# Shaping a minibinder for ubiquitin-like protein 5

The target is human ubiquitin-like protein 5, a small protein with a ubiquitin fold.

Target sequence: MIEVVCNDRLGKKVRVKCNTDDTIGDLKKLIAAQTGTRWNKIVLKKWYTIFKDHVSLGDYEIHDGMNLELYYQ

The site spans strands and neighbouring loops of the target. It offers aromatic rings (W47, Y48, Y71), basic side chains (R9, K45, K46), aliphatic residues (L10, V43) and polar or acidic groups (H63, N67, E69, Q73).

The starting binder has 88 residues: GLEPVAQVFTLDGESWAEIGVKDTDTNEHEPAALLYIDADGNLVVDNPAKVKLIEILPDGTIIVELEETGAEFRITKVNNEVSVEQIR

Predicted starting complex, target first:
């Protein structure tokens, strides 16, 4: 169980508890549930990397407390 | 130390620029400002609390200072694409 911090472009933080075995798509669904948005409208990014839905958090080496950039399409 | 960094990227067919800092000891990046072209075709700065707006030119070019480092960036719109250049 880790907590990731997703920062939107307005500076609002969405904190999500998840597992490293979860996929990015799973994380997007958790964010969507918290924000009232559709998961497929969510893009997650960390500087050079735009995270792909089918890849696990662990494969991207996403760790507890990591800040991700959150965009809505 | 903190090093100013900038990049451009495309998201859903739209051009963006991002200004931030890189901690050279940890190699971690922290975003400071996001720049994009809005629905009206105007170059916009999001999250300006970490940058100081220096100037907006008549052609829409924006000059900002990244407060953490003192670096200055020129952001331009060229062919509906965002471009960023460190100038100081």
């Amino acid at each position: 169980m880790i907590e990731v911090v997703c920062n939107d472009r307005l500076g609002k933080k969405v904190r999500v508890k998840c597992n490293t075995d979860d996929t990015i798509g799973d994380l997007k669904k958790l964010i969507a549930a918290q924000t009232g948005t559709r998961w497929n409208k969510i893009v997650l990014k960390k500087w050079y990397t735009i995270f792909k839905d089918h890849v696990s958090l662990g494969d991207y080496e996403i760790h507890d407390g990591m800040n991700l950039e959150l965009y809505y399409q | 130390g903190l090093e100013p960094v900038a990049q451009v990227f495309t998201l859903d067919g739209e051009s963006w620029a991002e200004i931030g800092v890189k901690d050279t000891d940890t190699n971690e990046h922290e975003p400071a400002a996001l720049l994009y072209i809005d629905a009206d075709g105007n170059l916009v700065v999001d999250n300006p609390a970490k940058v100081k707006l220096i100037e907006i030119l008549p052609d829409g070019t924006i000059i900002v200072e990244l407060e953490e480092t003192g670096a200055e960036f020129r952001i331009t719109k060229v062919n509906n694409e965002v471009s960023v250049e460190q100038i100081r």

All structures and binding effects described here, however plausible, are computed predictions and have not been measured. Each mutant is made from the template, meaning the best design so far. The first template is the starting binder, which has no reliable placement on the target.

## L34I

Q: Binder L34, in strand 3, has no contacts that can yet be assigned. What happens when it becomes its isomer, isoleucine?

A: The predicted effect is negative, and the template stays. Isoleucine branches closer to the backbone and may pack differently, but neither design is placed well enough to show a cause.

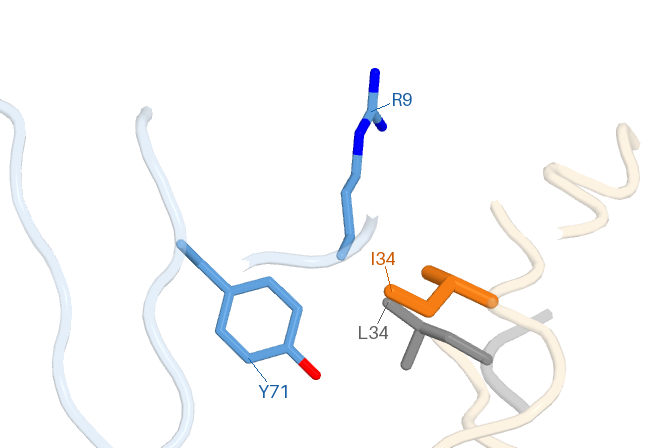
L34I near target R9 and Y71, with the old side chain gray, the new one orange and target residues blue. These views use one predicted model apiece and draw its polar contacts as dashes; the description keeps to bonds found in a majority of the models.

## Q7M + E28Y + D46Q

Q: Binder Q7, E28 and D46 lie in strands 1, 3 and 4, with no known partners. What comes of removing two negative charges and adding nonpolar surface?

A: The mutant is predicted to bind more weakly and is dropped. Its position remains uncertain, and no single mutation can be blamed.

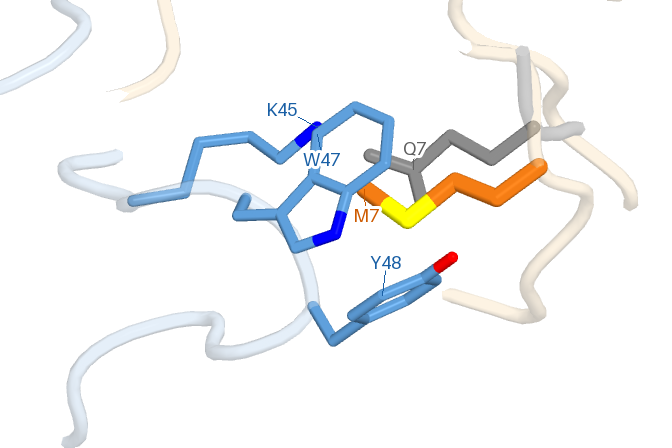
Q7M with target K45, W47 and Y48.

## Q7Y + D12T + E18F

Q: Aromatic rings replace binder Q7 in strand 1 and E18 in strand 2, while loop residue D12 becomes threonine. None has an established contact. How does the mutant fare?

A: It scores below the template, which is retained. No dependable binding mode appears, so contacts cannot explain the result.

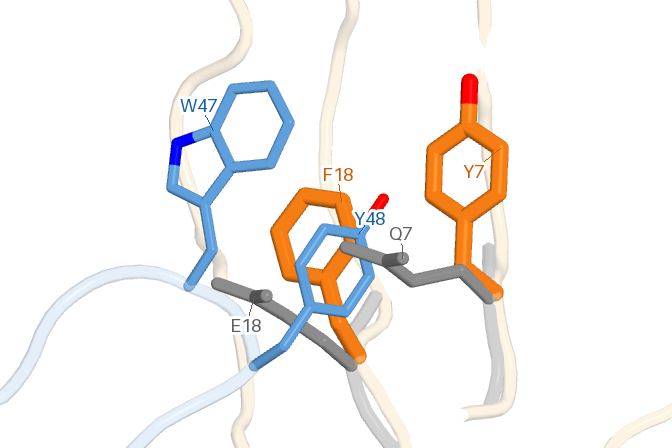
E18F and Q7Y with target W47 and Y48, the old binder overlaid on the new pose.

## V5K

Q: Binder V5, in strand 1, has no defined partner so far. What does a long, positively charged lysine do here?

A: V5K is predicted to weaken binding and is discarded. The complex is still unresolved. Valine suits strands better than lysine does, which may contribute.

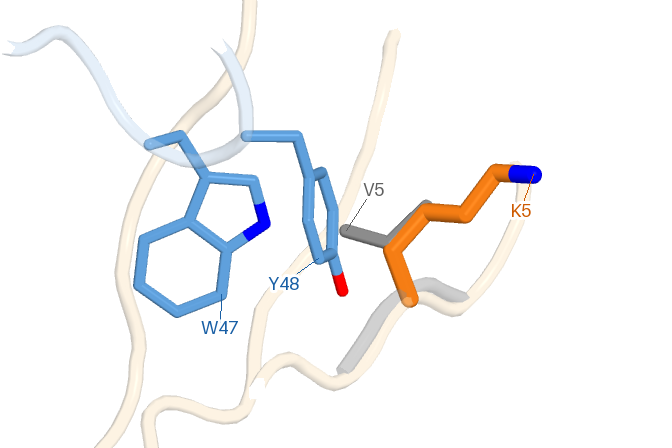
V5K with target W47 and Y48, the old binder overlaid on the new pose.

## E18Q

Q: Binder E18, in strand 2, also lacks assigned contacts. What if its carboxylate becomes a neutral amide of similar size?

A: The predicted effect is slightly positive, and this mutant becomes the template. The binder now adopts a credible pose, in which Q18 hydrogen-bonds to target K45 and E69 and rests against W47. An amide can accept a hydrogen bond from lysine while donating one to glutamate, whereas the original acid probably repels target E69.

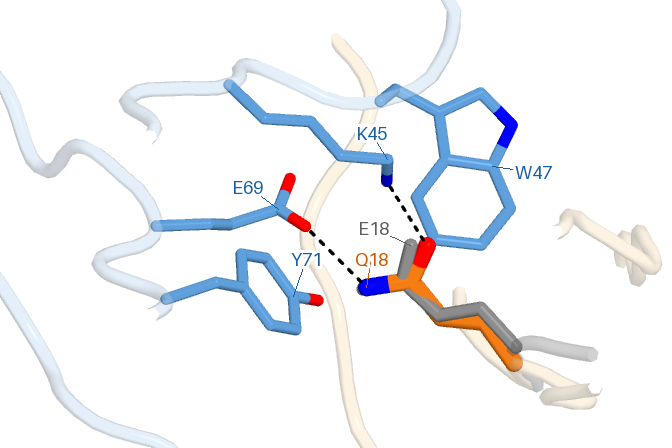
E18Q with target K45, W47, E69 and Y71.

## V5K + Y36L + I37V

Q: In the template, binder V5 lies against target W47. In strand 3, binder Y36 leans on target R9, and I37 has no lasting contact. What follows from changing all three?

A: The mutant is predicted to bind more weakly, though with some doubt, and is not kept. Its placement becomes uncertain. Lost packing on target W47 or R9 could be responsible.

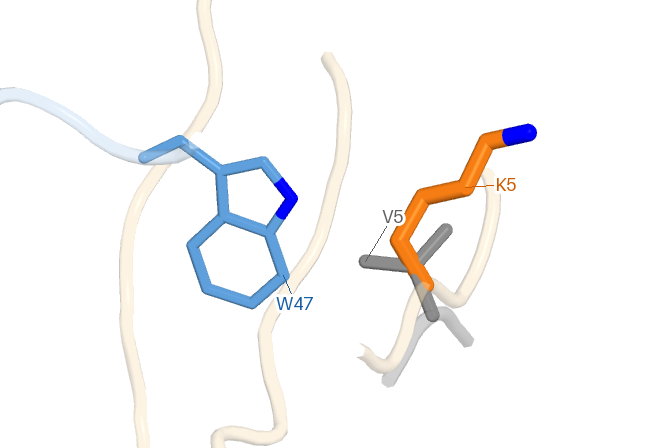
V5K with target W47.

## V5L

Q: Leucine keeps binder position 5 hydrophobic and adds one carbon to the side chain that meets target W47. What does that carbon do?

A: The predicted effect is strongly negative, so valine stays. The binder no longer settles into a reliable pose. Hydrophobicity alone seems insufficient here, and the compact, beta-branched shape of valine is probably what fits.

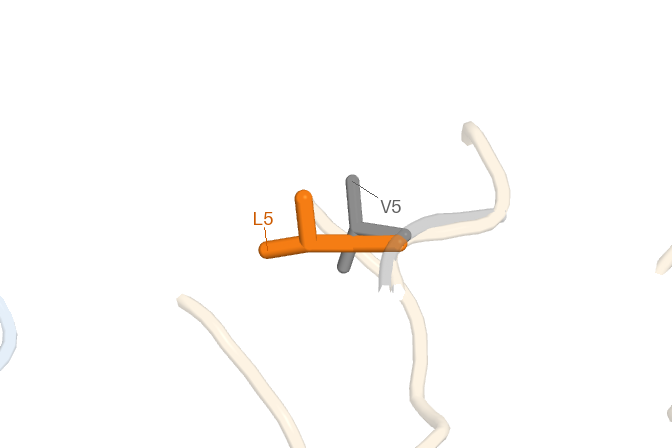
V5L, with the old binder overlaid on the new pose.

## V5F + E14K + K77R

Q: Binder V5 contacts target W47, binder E14 in strand 2 grazes target R9, and binder K77 in strand 7 has no steady partner. How do a ring, a charge reversal and a conservative swap combine?

A: The mutant scores far below the template and is rejected. It has no trustworthy placement. Phenylalanine may crowd target W47 and lysine may repel target R9, but these effects cannot be separated.

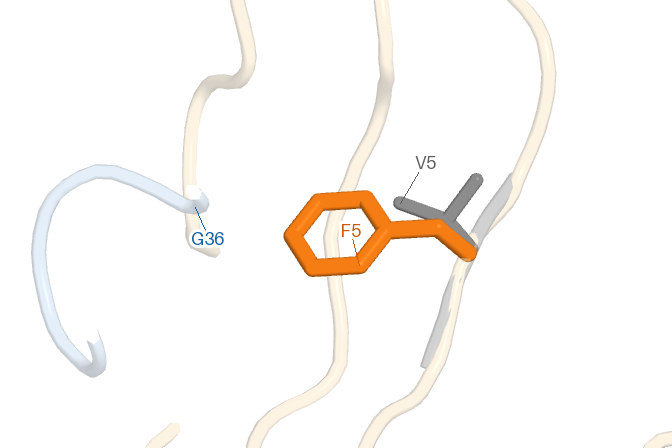
V5F with target G36, the old binder overlaid on the new pose.

## H29P

Q: Binder H29, in strand 3, sits against target W47 and Y48. What does proline change?

A: Predicted binding is about the same, and the template keeps histidine. P29 holds on to target W47 but loses Y48, while binder E28 gains contact with target K46. The gain may offset the loss, and the imidazole ring appears dispensable.

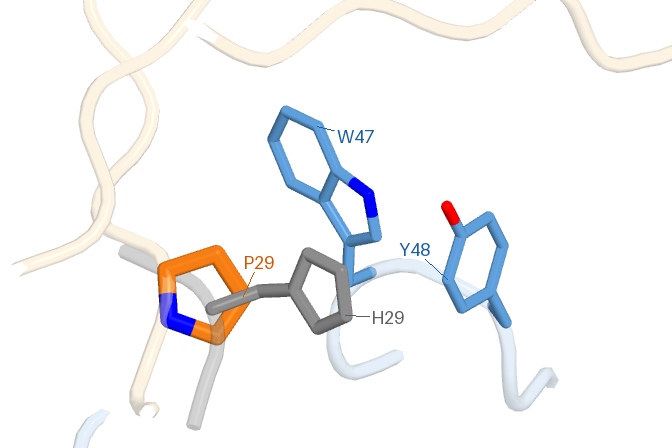
H29P with target W47 and Y48.

## V5W + I19W + P31N

Q: All three binder residues neighbour target W47: V5 presses on it, I19 in strand 2 brushes it, and P31 in strand 3 meets both it and target E69. What happens with two tryptophans and an asparagine?

A: The combination is predicted to weaken binding greatly and is dropped. No clear pose survives. Excess bulk around target W47 is a reasonable guess, consistent with the results for other larger residues at position 5.

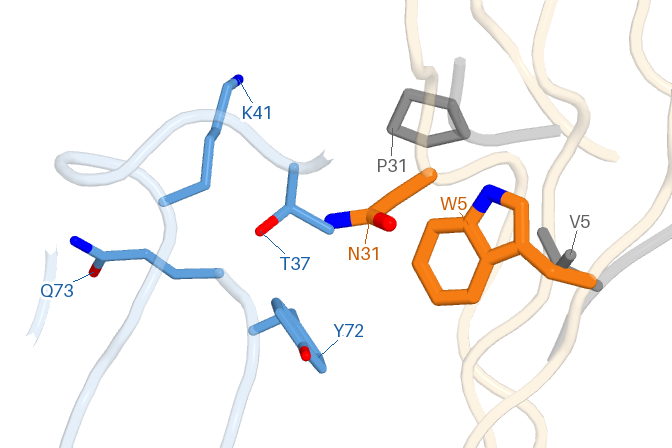
P31N and V5W with target T37, K41, Y72 and Q73, the old binder overlaid on the new pose.

## Q7M

Q: Binder Q7 hydrogen-bonds to the backbone of target W47 and lies against W47 and Y48. How does methionine, similar in length but nonpolar, compare?

A: It scores below the template, so glutamine remains. The binder's placement becomes unreliable. Methionine can pack against rings but cannot reproduce the amide's hydrogen bonding, which likely helps fix the binder against this target loop.

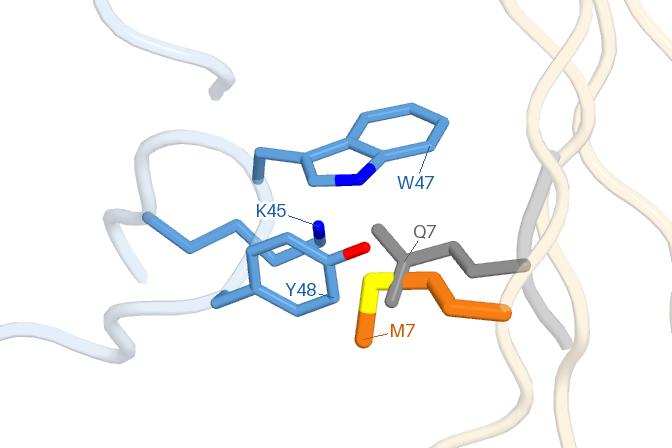
Q7M with target K45, W47 and Y48.

## P31A + D46E + N47Q

Q: Binder P31 contacts target W47 and E69, binder D46 in strand 4 just reaches target R9, and binder loop residue N47 has no stable partner. What if the proline becomes alanine and the other two each grow by a methylene?

A: The mutant is predicted to bind more tightly, and all three mutations enter the template. A31 only skims target W47 and E69, E46 lightly touches target R9 and L10, and Q47 settles against target G11.

Strand 3 gains polar contacts as well. Binder E28 hydrogen-bonds to target H63, binder H29 makes a backbone hydrogen bond to target K46, and binder E30 forms a salt bridge with that lysine. Removing proline may let the strand adjust, while the longer side chains may improve reach, but the credit belongs to the set.

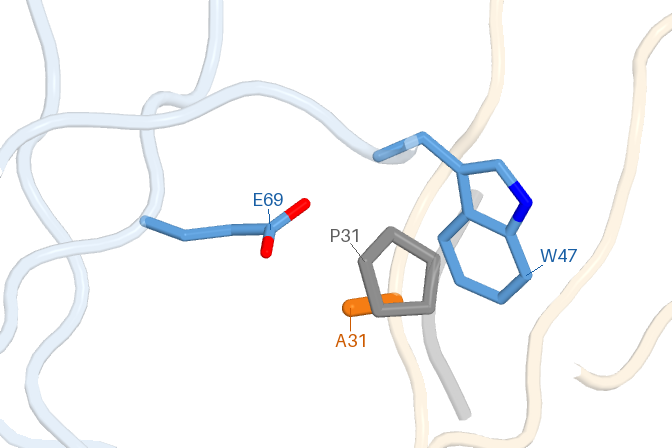
P31A with target W47 and E69.

## Y36Q

Q: Binder Y36 now both hydrogen-bonds to target R9 and lies against it. What is the effect of an amide in place of the ring?

A: The predicted effect is roughly neutral, and tyrosine stays. Q36 keeps the hydrogen bond without the packing. Target R9 also gains a salt bridge from binder E14, while binder Q47 rests on it and bonds to its backbone. These neighbours may compensate for the missing ring.

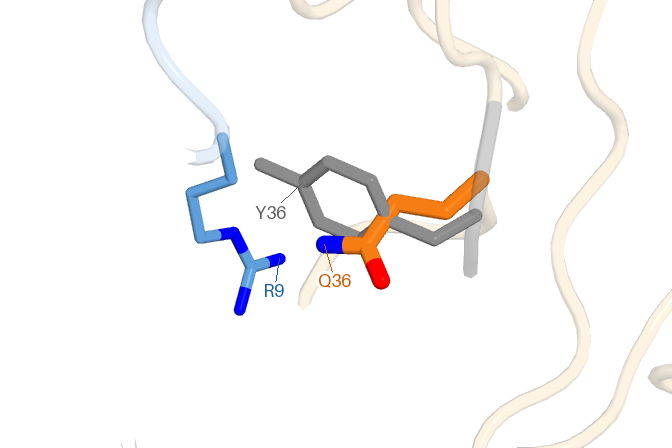
Y36Q with target R9.

## D12T

Q: Binder D12, in the loop between strands 1 and 2, makes only glancing contact with target Q73. What does threonine do as a lone mutation?

A: D12T is predicted to strengthen binding and joins the template. T12 now fits against target Q73. Binder L11 gains contact with target K45, binder E14 forms a salt bridge with target R9, and binder E46 lies against target L10.

A neutral side chain with a methyl group may seat the loop more closely. The same mutation appears earlier in a losing combination on another template, a reminder that a group's outcome need not apply to each member.

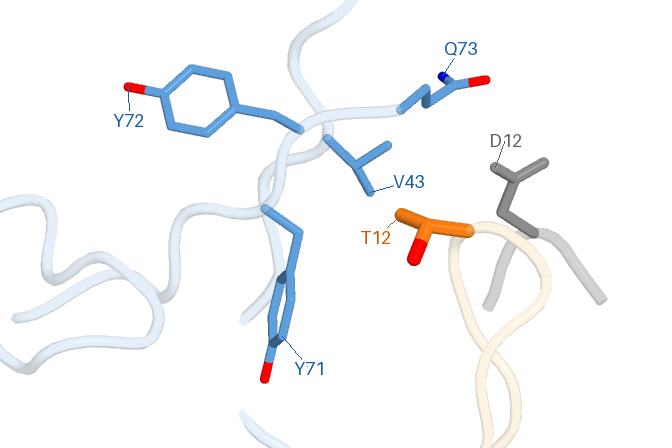
D12T with target V43, Y71, Y72 and Q73.

## I19L

Q: Binder I19, in strand 2, has marginal contact with target W47. What results from moving its branch one carbon outward?

A: The mutant is predicted to bind more weakly, so isoleucine is kept. L19 touches target W47 just as lightly. Elsewhere, binder E46 loses target L10 and binder Q47 gains target R9. The local contacts do not explain the decline, though isoleucine may support the binder's sheet better.

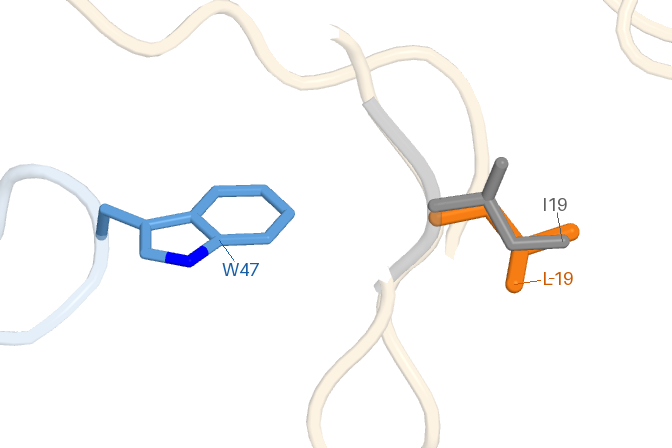
I19L with target W47.

## L11I + E14Y + H29W

Q: Binder L11, in strand 1, nestles among target V43, K45 and Y71. Binder E14 pairs with target R9, and binder H29 has a backbone hydrogen bond to target K46 and contact with W47. How do an isomer and two large aromatics fare?

A: They score far below the template and are not adopted. The complex loses its defined arrangement. Tyrosine cannot form the salt bridge, and the other mutations may spoil the fit, but their shares are unknown.

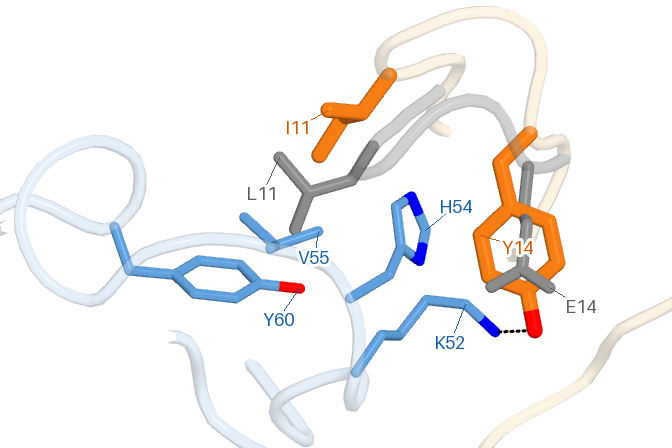
L11I and E14Y with target K52, H54, V55 and Y60, the old binder overlaid on the new pose.

## V5L + T12D + Q47L

Q: Binder V5, T12 and Q47 rest on target W47, Q73 and G11, respectively. What happens with two leucines and a return to aspartate?

A: The predicted effect is strongly negative, leaving the template unchanged. No convincing pose remains. V5L is unfavorable alone and T12D reverses a gain, so both are suspects, and little can be learned about Q47L.

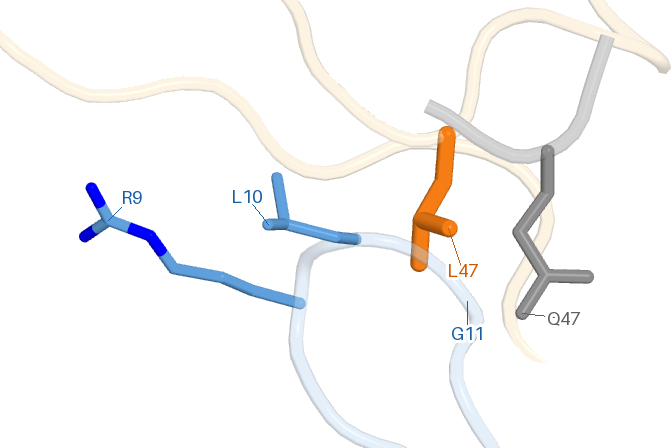
Q47L with target R9, L10 and G11.

## L11A + I19V + Y36L

Q: Binder L11 covers target V43, K45 and Y71, binder I19 grazes target W47, and binder Y36 lies along target R9. What if all three shrink?

A: The mutant is predicted to bind far more weakly and is set aside. It cannot be placed with confidence. Alanine probably leaves the patch under L11 unfilled, although the other two mutations may also contribute.

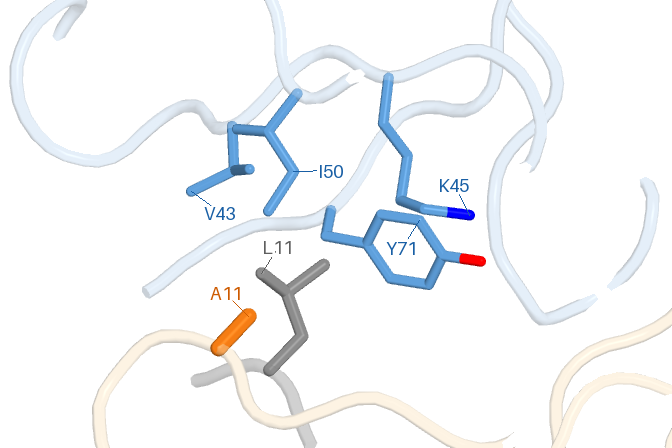
L11A with target V43, K45, I50 and Y71.

## D12T + E18Q + P31A + D46E + N47Q

The best design overall carries these five mutations: GLEPVAQVFTLTGESWAQIGVKDTDTNEHEAAALLYIDADGNLVVEQPAKVKLIEILPDGTIIVELEETGAEFRITKVNNEVSVEQIR

It is predicted to bind far more tightly than the starting binder, and its interface is modelled with moderate confidence.

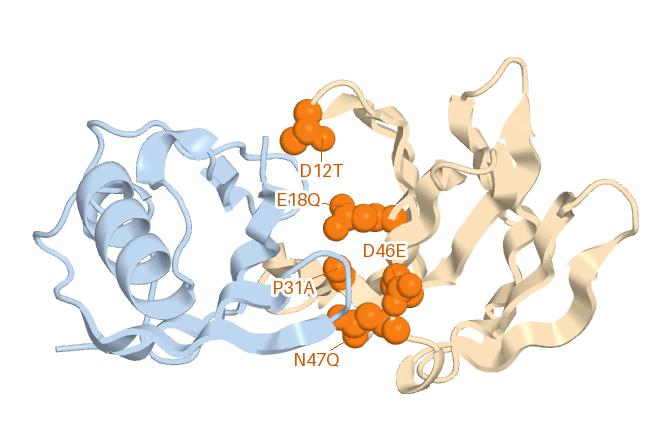
The whole final complex, with the target pale blue, the binder pale orange and side chains that differ from the start as orange spheres.

## What this target wants from a binder

Around target W47, the predictions favor compact packing and well-placed amides. Binder position 5 does best with valine, and alanine at 31 lies against the same ring in the final model. Glutamine at 7 bonds to the backbone of target W47, and glutamine at 18 bridges target K45 and E69.

Around target Y71, the modelled interface uses hydrophobic binder residues F9, L11, W16 and L34, although F9 and W16 are never varied. Beside them, threonine is preferred to aspartate at binder position 12, facing target Q73.

The favored design meets target R9 and K46 with acids, binder E14 and E30, while binder E28 bonds to target H63. Binder E46 and Q47 reach target L10 and G11, though their benefit is seen only together with A31. Binder positions 29 and 36 allow some freedom, accepting proline and glutamine, respectively.

The predictions argue against larger or charged residues at binder position 5, methionine at 7, an acid at 12 or 18, and leucine at 19. Combinations that alter L11 also fare badly. Even swaps among valine, leucine and isoleucine deserve caution, since side-chain shape appears to matter at this interface.